# Side-chain swaps in a minibinder against a Streptomyces DUF317 protein

Target, a DUF317 domain-containing protein from Streptomyces: MLTESGRTAQDLAAELAGLRGVDWASVWEGPPQGGSSECRTWCERNGWEPQTADRNLVVHSNAGGRWKLEANGNWHPVESLTHWAWHVGAADAAENPEVLAHAARVWPEFLMAAEGVLGPAAWSGPWDAQDFPEPPVTGFWPGRDYRLKTRTPYRMAFWQPTGGHPGQPWIVLVQSVSFAAWSSDTPGGSRLRLSVDAPEGAGRQQP

Starting binder, 66 residues: KMTKEEIQKIIVEGLENGYTVKEILEIAKEKGEKDLIEVLEPMKDITSIAFAIDALAAQGFNPDDV

Predicted structure:
Amino acid sequence: MLTESGRTAQDLAAELAGLRGVDWASVWEGPPQGGSSECRTWCERNGWEPQTADRNLVVHSNAGGRWKLEANGNWHPVESLTHWAWHVGAADAAENPEVLAHAARVWPEFLMAAEGVLGPAAWSGPWDAQDFPEPPVTGFWPGRDYRLKTRTPYRMAFWQPTGGHPGQPWIVLVQSVSFAAWSSDTPGGSRLRLSVDAPEGAGRQQP
Amino acid sequence: KMTKEEIQKIIVEGLENGYTVKEILEIAKEKGEKDLIEVLEPMKDITSIAFAIDALAAQGFNPDDV
């Protein structure tokens, strides 16, 4: 029997709506020291309840989601916020075709919910789309060779930074399907991840 | 042979300590860690932590625990 997350497309829409009050410029600079009262206050200003993590700050939103602030060492600068919006896993390899069917079914539901909050995606499509866009910065999302060999991202949609405020993010919805889902002897799975990514250059510093 | 949990922990900890996928791969090659090399080689050109985590998920890892 498949194991599926209880989170829905409507939950994703609520998470995205909650992001409207976030001070993105402050987020990309990074939170105050973890465990401090300053860190808690900073989180609360953005609508987050801090959850202690060993390496990166994890927060819970008012919409009930768990978000991780991904940073390149010592919590500064923050490169992206990530949220696992949905998942399904097979208990048995015989269920792998059903994993693929579930992935196909939920994608338009989650995309529609995200578009309801964010407006139309700048682009959306599957891994093999002829017009799959190049990343805005080399390595931001996988290039053509990796994508075609691994089918990763399996599906993607993105929204570009909007004008008006410093630090407005890229938003990317990614579906992954594990390689095991094409196997006759290993149970596979699929996941939806939302990332909210620092605008061009942030988190992609040269050595 | 390393478990998936061990492999994932090493890679995610490396990324979160500021190492790139390429740097972790080069260290794995220097030490002859074949299990790590097999995971990292296909994803060596990914520079984003978020998309590196997607690449692990695509390989059957469970990255939401790290």

The site spans strands bearing charged residues (target Lys68, Glu70, Glu79, Arg191, Arg193 and Asp197) and Trp84, flanked by the target's Gly139–Pro142 loop and helical Tyr146 and Phe179. The starting binder engages it mainly through helix 4 and the adjoining loops, while helix 1 reaches target Arg55 and Lys68. All structures and binding changes described here are computed, not measured. Each variant is built on the best design so far, called the current lead.

## 1. P42D/I49K/A50S/F51N

Relative to the starting binder, P42D/I49K/A50S/F51N is predicted to weaken the association greatly. Binder Pro42 originally rests on target Tyr146, Ile49 lies across target Glu70–Asn72, and Phe51 nestles against target Phe140, Trp141 and Pro142. The variant cannot be placed reliably. Losing so much nonpolar surface is a plausible cause, though no swap is isolated.

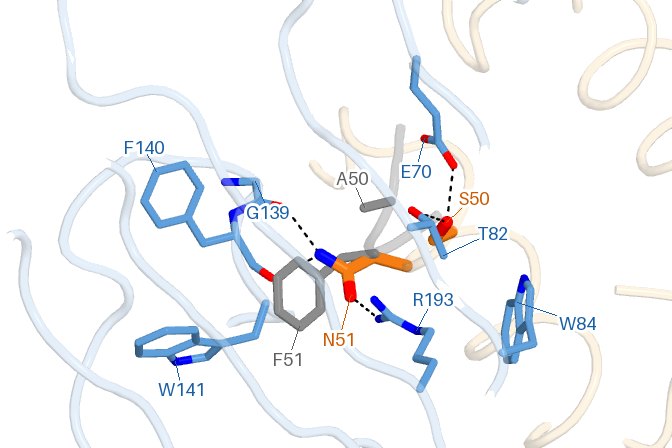
F51N and A50S near target Phe140, Trp141 and Arg193, with old side chains gray, new ones orange and target residues blue. In every panel, a dashed line is a polar contact in that particular model; some don't hold up in repeat predictions, and the text doesn't count them.

## 2. E13H/F51M/G60N/P63K

The binder bearing E13H/F51M/G60N/P63K is expected to stick to the target less well than the current lead. Binder His13 loses the glutamate's salt bridge to target Arg55, Met51 keeps only part of the phenylalanine's packing, and Lys63 gives up target Trp84. The binder shifts, and its Glu16 parts from target Lys68. New contacts, including hydrogen bonds from binder Asn60 to the backbone of target Ala181 and Trp182, apparently do not compensate.

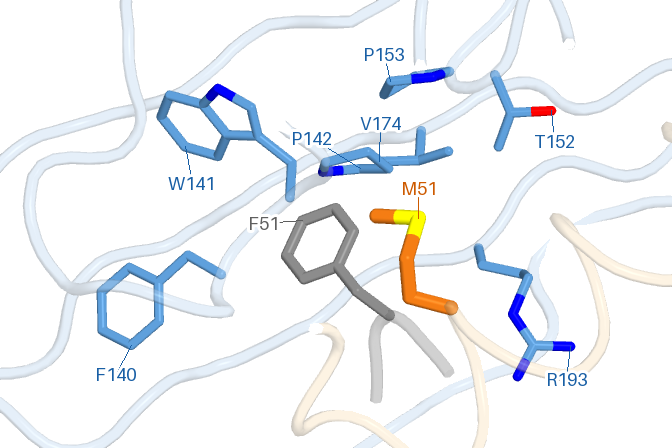
F51M beside target Phe140, Trp141, Pro142 and Val174.

## 3. A55Q

Judged against the current lead, the A55Q variant's predicted hold is looser. Ala55, on binder helix 4, sits against target Tyr146. The longer, polar glutamine may not fit there, although the variant yields no dependable structure to confirm this.

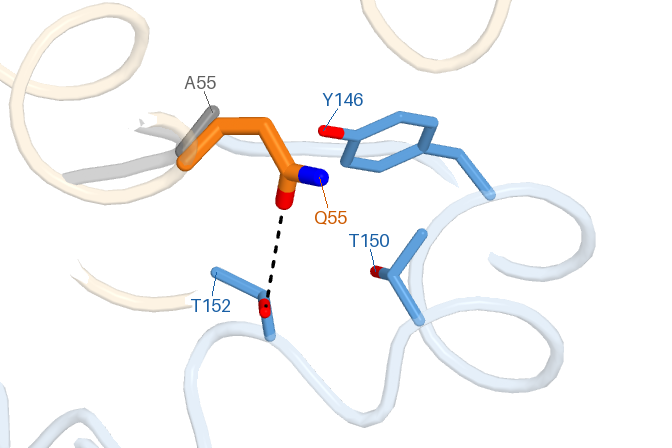
A55Q with target Tyr146, Thr150 and Thr152.

## 4. F51M/D64Y

With F51M/D64Y in place, the binder is predicted to fall far short of the current lead, and its position is uncertain. Methionine removes the binder ring that meets target Phe140 and Trp141. Tyrosine removes the charge that pairs binder Asp64, in the C-terminal loop, with target Arg191. Either loss could contribute.

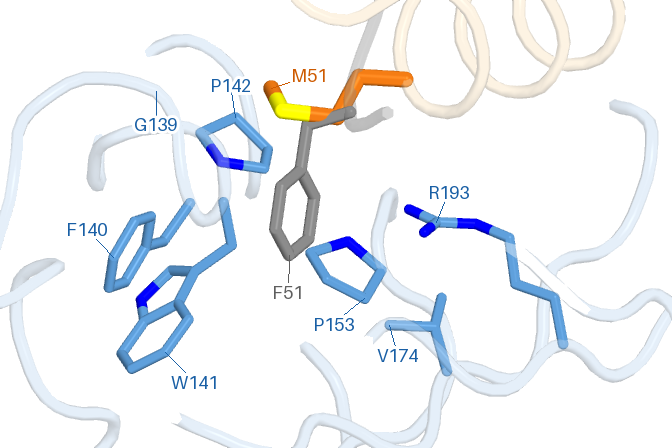
F51M among target Phe140, Trp141, Pro142 and Arg193.

## 5. P42A

The P42A variant is computed to bind much less tightly than the current lead, with no well-defined placement. Binder Pro42 contacts target Tyr146 from the loop before helix 4. Because proline restricts the backbone, alanine may cost both that contact and the loop's shape.

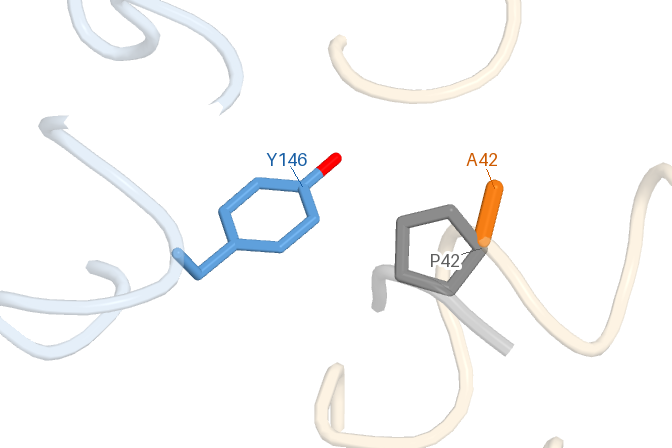
P42A next to target Tyr146.

## 6. P42W/A50W/F51V/P63I

All told, the P42W/A50W/F51V/P63I variant is predicted to bind far more weakly than the current lead. It replaces the binder prolines that touch target Tyr146 and Trp84, shrinks binder Phe51, and puts a bulky ring where Ala50 skims the target's strands. Crowding and lost packing are both plausible, but no trustworthy arrangement emerges to distinguish them.

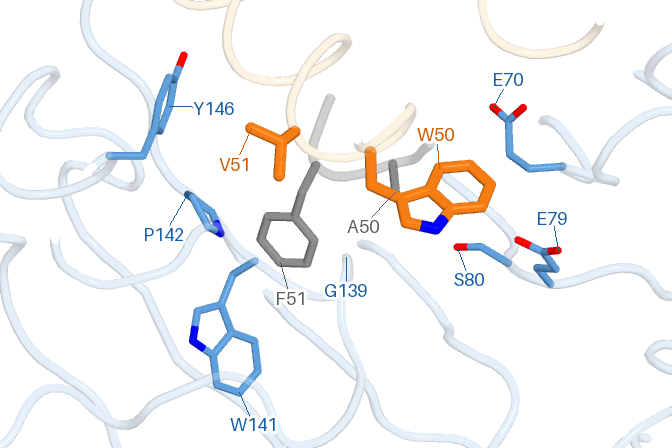
F51V and A50W near target Glu79, Ser80, Trp141 and Pro142.

## 7. S48R/F51N/A58N/V66L

Relative to the current lead, S48R/F51N/A58N/V66L strengthens the predicted association, and all four swaps are carried forward. Where binder Ser48 simply touched target Phe140, Arg48 also forms salt bridges with target Glu79 and Asp197. Binder Asn51 trades much of the aromatic packing for hydrogen bonds to target Arg193 and the backbone of Gly139 and Phe140. Binder Asn58 keeps the backbone bond to target Phe179, and Leu66 reaches target Arg66 and Lys68.

The binder shifts, losing the backbone bond between its Thr47 and target Gly139. Better polar pairing probably outweighs this, but no single swap can take the credit. F51N also appears in variant 1, with different partners and the opposite outcome.

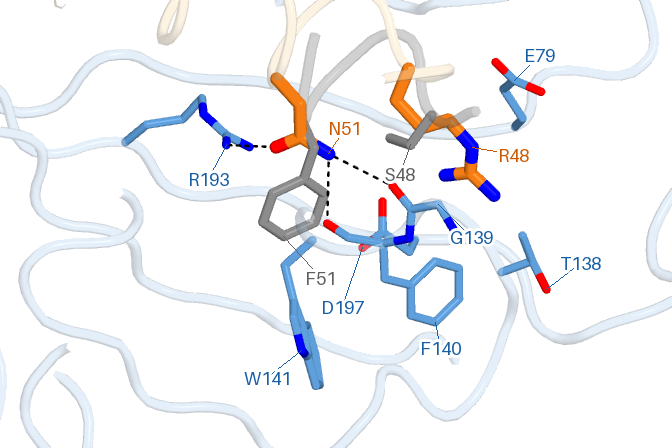
F51N and S48R with target Glu79, Gly139, Phe140, Arg193 and Asp197.

## 8. N17Q/M43F/I46S/I49V

The binder bearing N17Q/M43F/I46S/I49V is expected to stick far less well than the current lead. In the lead, binder Asn17 hydrogen-bonds to target Arg55, Ile46 and Ile49 lean on target Tyr146 and Glu70 respectively, and Met43 grazes that tyrosine. Shortening both isoleucines may strip away useful packing, though the new contacts cannot be assigned.

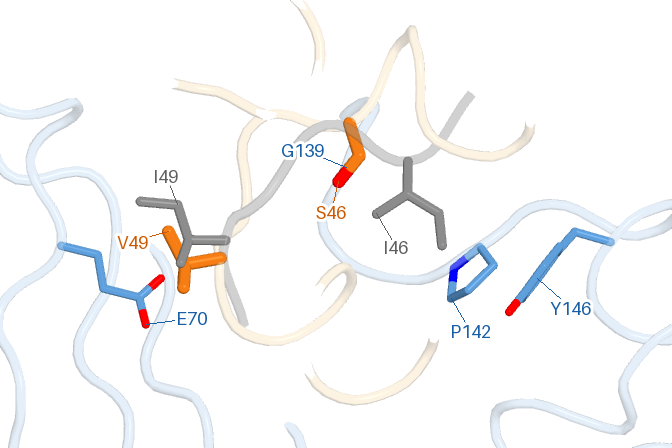
I49V and I46S near target Glu70, Pro142 and Tyr146.

## 9. E16N/P42L/M43W/D54F

Judged against the current lead, the E16N/P42L/M43W/D54F variant's modelled hold is much looser, with no settled orientation. The swaps remove two salt bridges, from binder Glu16 to target Lys68 and from binder Asp54 to target Arg193, and add bulk to the loop beside target Tyr146. The proline swap is also suspect, given variant 5.

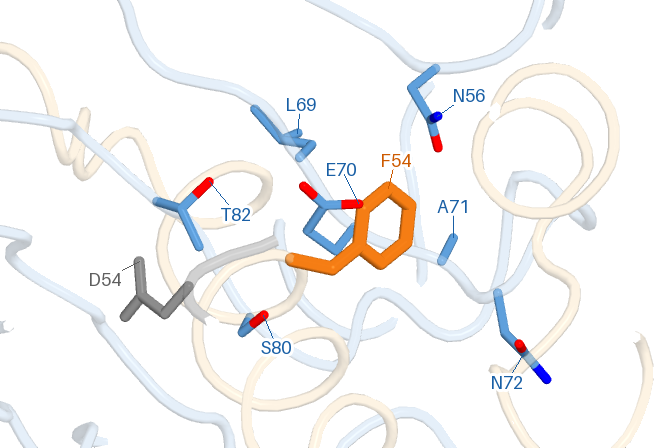
D54F, superposed on the earlier design's pose, with target Glu70, Ser80 and Thr82.

## 10. I53L/N58A

With I53L/N58A in place, the binder is predicted to underperform the current lead. On helix 4, Leu53 still meets target Trp84, and Ala58 retains the backbone bond to target Phe179. Binder Arg48 loses some packing against target Glu79, but the contacts do not clearly explain the decline.

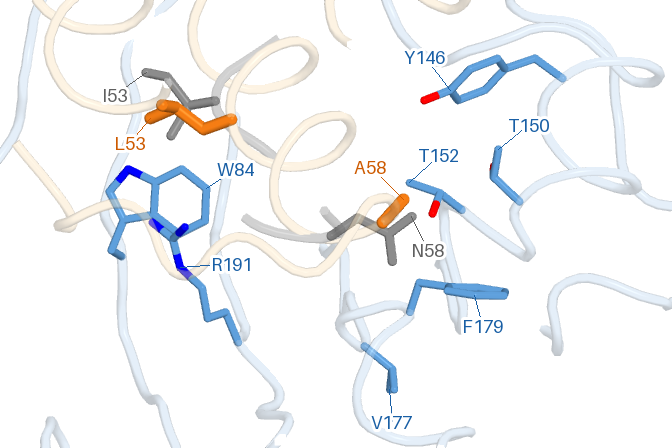
N58A and I53L with target Trp84, Thr152 and Phe179.

## 11. T47H/R48N

The T47H/R48N variant is computed to bind much less tightly than the current lead and cannot be positioned with confidence. Binder Thr47 only brushes target Gly139, whereas Arg48 bridges target Glu79 and Asp197. A short, neutral asparagine cannot reproduce that charge pairing, making it the likelier cause, although the histidine may contribute.

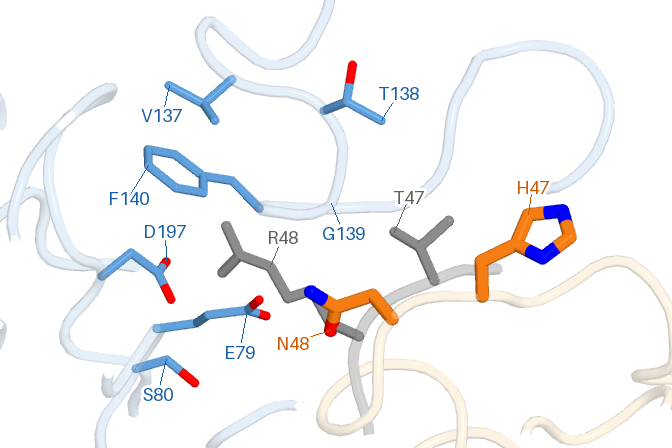
R48N and T47H near target Glu79, Gly139, Phe140 and Asp197.

## 12. A57V

All told, the A57V variant is predicted to bind more strongly than the current lead, and the swap is kept. Binder Ala57 scarcely reaches target Ser178, while valine rests against target Arg191. Its extra methyl groups probably fill space beside the arginine, whose long side chain offers packing surface as well as charge.

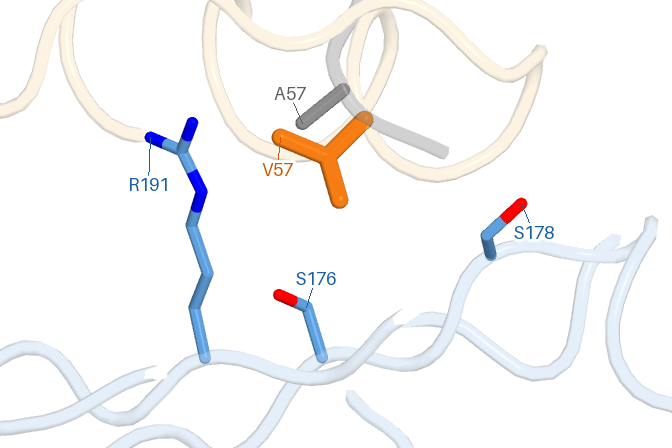
A57V beside target Ser176, Ser178 and Arg191.

## 13. G18K/M43R/D54H/N58G

Relative to the current lead, G18K/M43R/D54H/N58G sharply weakens the predicted association and leaves the geometry unresolved. Binder Gly18 and Met43 are marginal contacts. Binder Asp54, however, pairs with target Arg193, and Asn58 in this lead hydrogen-bonds to target Thr150 and Thr152 as well as Phe179. Losing these side chains probably matters, and glycine may also destabilize helix 4.

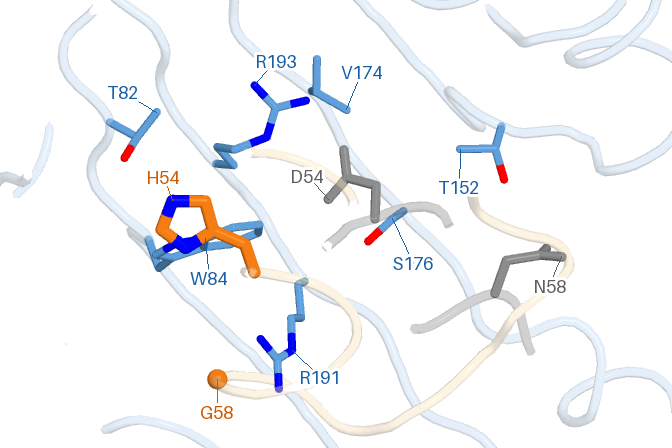
D54H and N58G, superposed on the earlier design's pose, with target Thr152, Arg191 and Arg193.

## 14. A50Q

The binder bearing A50Q is expected to stick about as well as the current lead. Glutamine keeps the alanine's contact with target Arg193, adds target Ser195 and hydrogen-bonds to target Asp197, while binder Arg48 loses its contact with target Gly139. The cost of taking an amide out of water may offset the new bond. The lead retains Ala50.

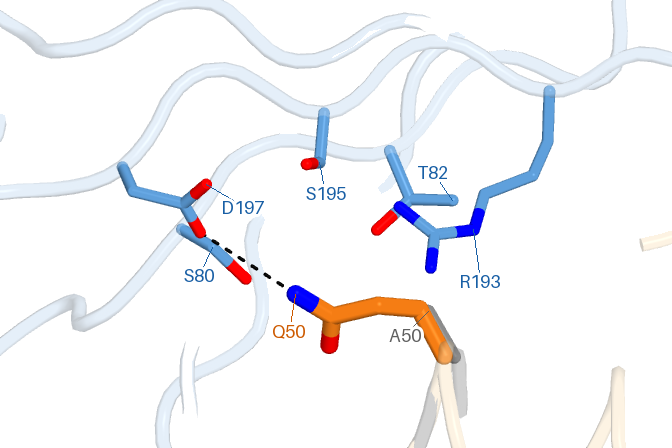
A50Q with target Arg193, Ser195 and Asp197.

## 15. E16W/N17K

Judged against the current lead, the E16W/N17K variant's predicted hold is firmer, and both helix 1 swaps are carried forward. Binder Trp16 exchanges a salt bridge with target Lys68 for broad packing against target Asn56, Lys68 and Trp84. Binder Lys17 stays against target Arg55, with a backbone hydrogen bond. Elsewhere, binder Ile49 gains a backbone hydrogen bond with target Glu70, and binder Asp65 pairs with target Arg66. Surface buried by the indole ring is a reasonable explanation, but the two swaps are not separated.

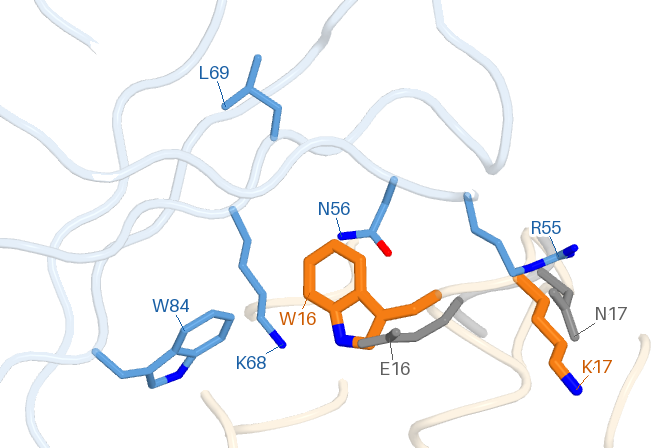
E16W and N17K near target Arg55, Asn56, Lys68 and Trp84.

## 16. A55Q

With A55Q in place, the binder is predicted to underperform the current lead by a wide margin. Where alanine barely reaches target Tyr146, glutamine hydrogen-bonds to it and touches target Phe179. The binder shifts, however: despite some new packing, its Trp16 leaves target Lys68 and Trp84, and its Arg48 loses the salt bridge to target Glu79. Together with variant 3, this suggests that glutamine fits here only by displacing better contacts.

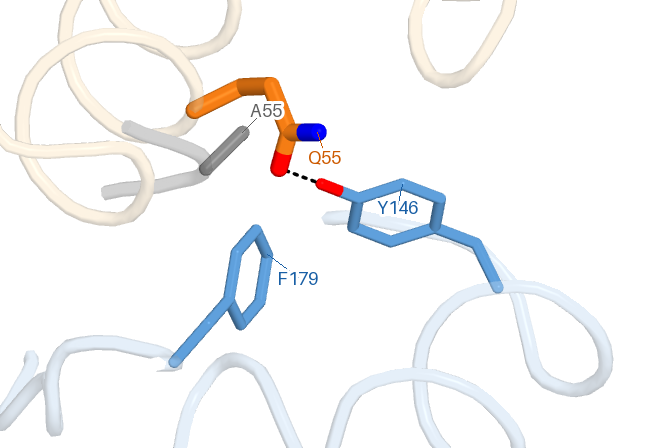
A55Q with target Tyr146 and Phe179.

## 17. Q59M

The Q59M variant is computed to bind much less tightly than the current lead. Gln59, on binder helix 4, has no persistent target contact in the lead, and methionine only grazes target Trp182, so local contacts do not explain the result. The effect may be indirect, since binder Asp65 loses target Arg66 and Lys68, and binder Leu66 leaves target Trp84.

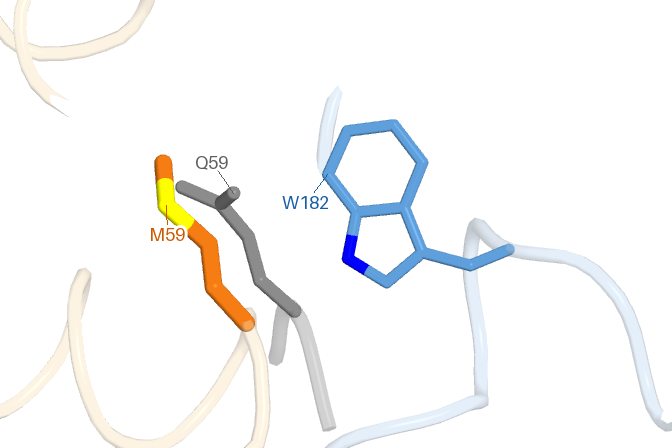
Q59M beside target Trp182.

## 18. A50L/G60L/N62E/L66F

All told, the A50L/G60L/N62E/L66F variant is predicted to bind far more weakly than the current lead, without a reliable placement. In the lead, binder Ala50 fits against target Thr82 and Arg193, Asn62 hydrogen-bonds to target Arg191, and Leu66 lies on target Trp84. Added bulk, altered hydrogen bonding or lost flexibility at binder Gly60 could each be responsible.

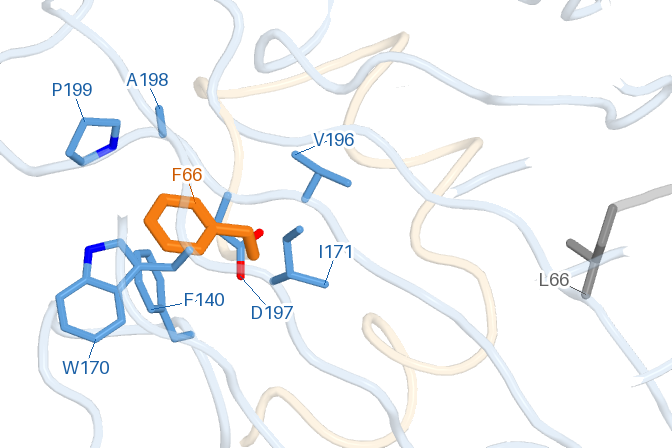
L66F, superposed on the earlier design's pose, with target Phe140, Trp170 and Asp197.

## Final design and interface preferences

The best design overall is variant 15, which carries E16W/N17K/S48R/F51N/A57V/A58N/V66L. It is predicted to bind far better than the starting binder, and its interface is modelled with confidence.

Final binder: KMTKEEIQKIIVEGLWKGYTVKEILEIAKEKGEKDLIEVLEPMKDITRIANAIDALVNQGFNPDDL

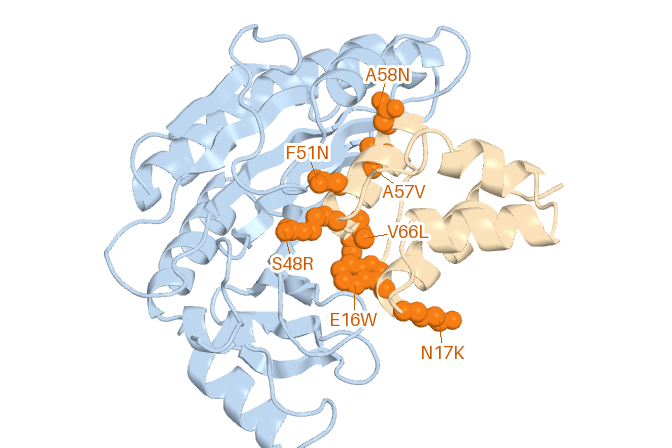
The final complex, with the target pale blue, the binder pale orange and side chains that differ from the start as orange spheres.

The predictions favor a polar core along binder helix 4 and the preceding loop. This comprises a long cation at position 48 for target Glu79 and Asp197, an amide at 51 for the target's Gly139–Phe140 backbone, an acid at 54 for target Arg193, and an amide at 58 for target Thr150 and Thr152. In the tail, binder Asn62 and Asp65 engage target Arg191 and Arg66.

Around this core they favor nonpolar packing: binder Trp16, Ile53 and Leu66 on target Trp84, Ile46 on target Tyr146, Ile49 on target Glu70, and Val57 on target Arg191. Of the retained swaps, only A57V is supported in isolation.

The predictions disfavor alanine at binder position 42, glutamine at 55 and methionine at 59, along with combinations that remove Arg48 or Asp54. Position 50 accepts glutamine without benefit. An added hydrogen bond is therefore best judged by what happens to the rest of the interface.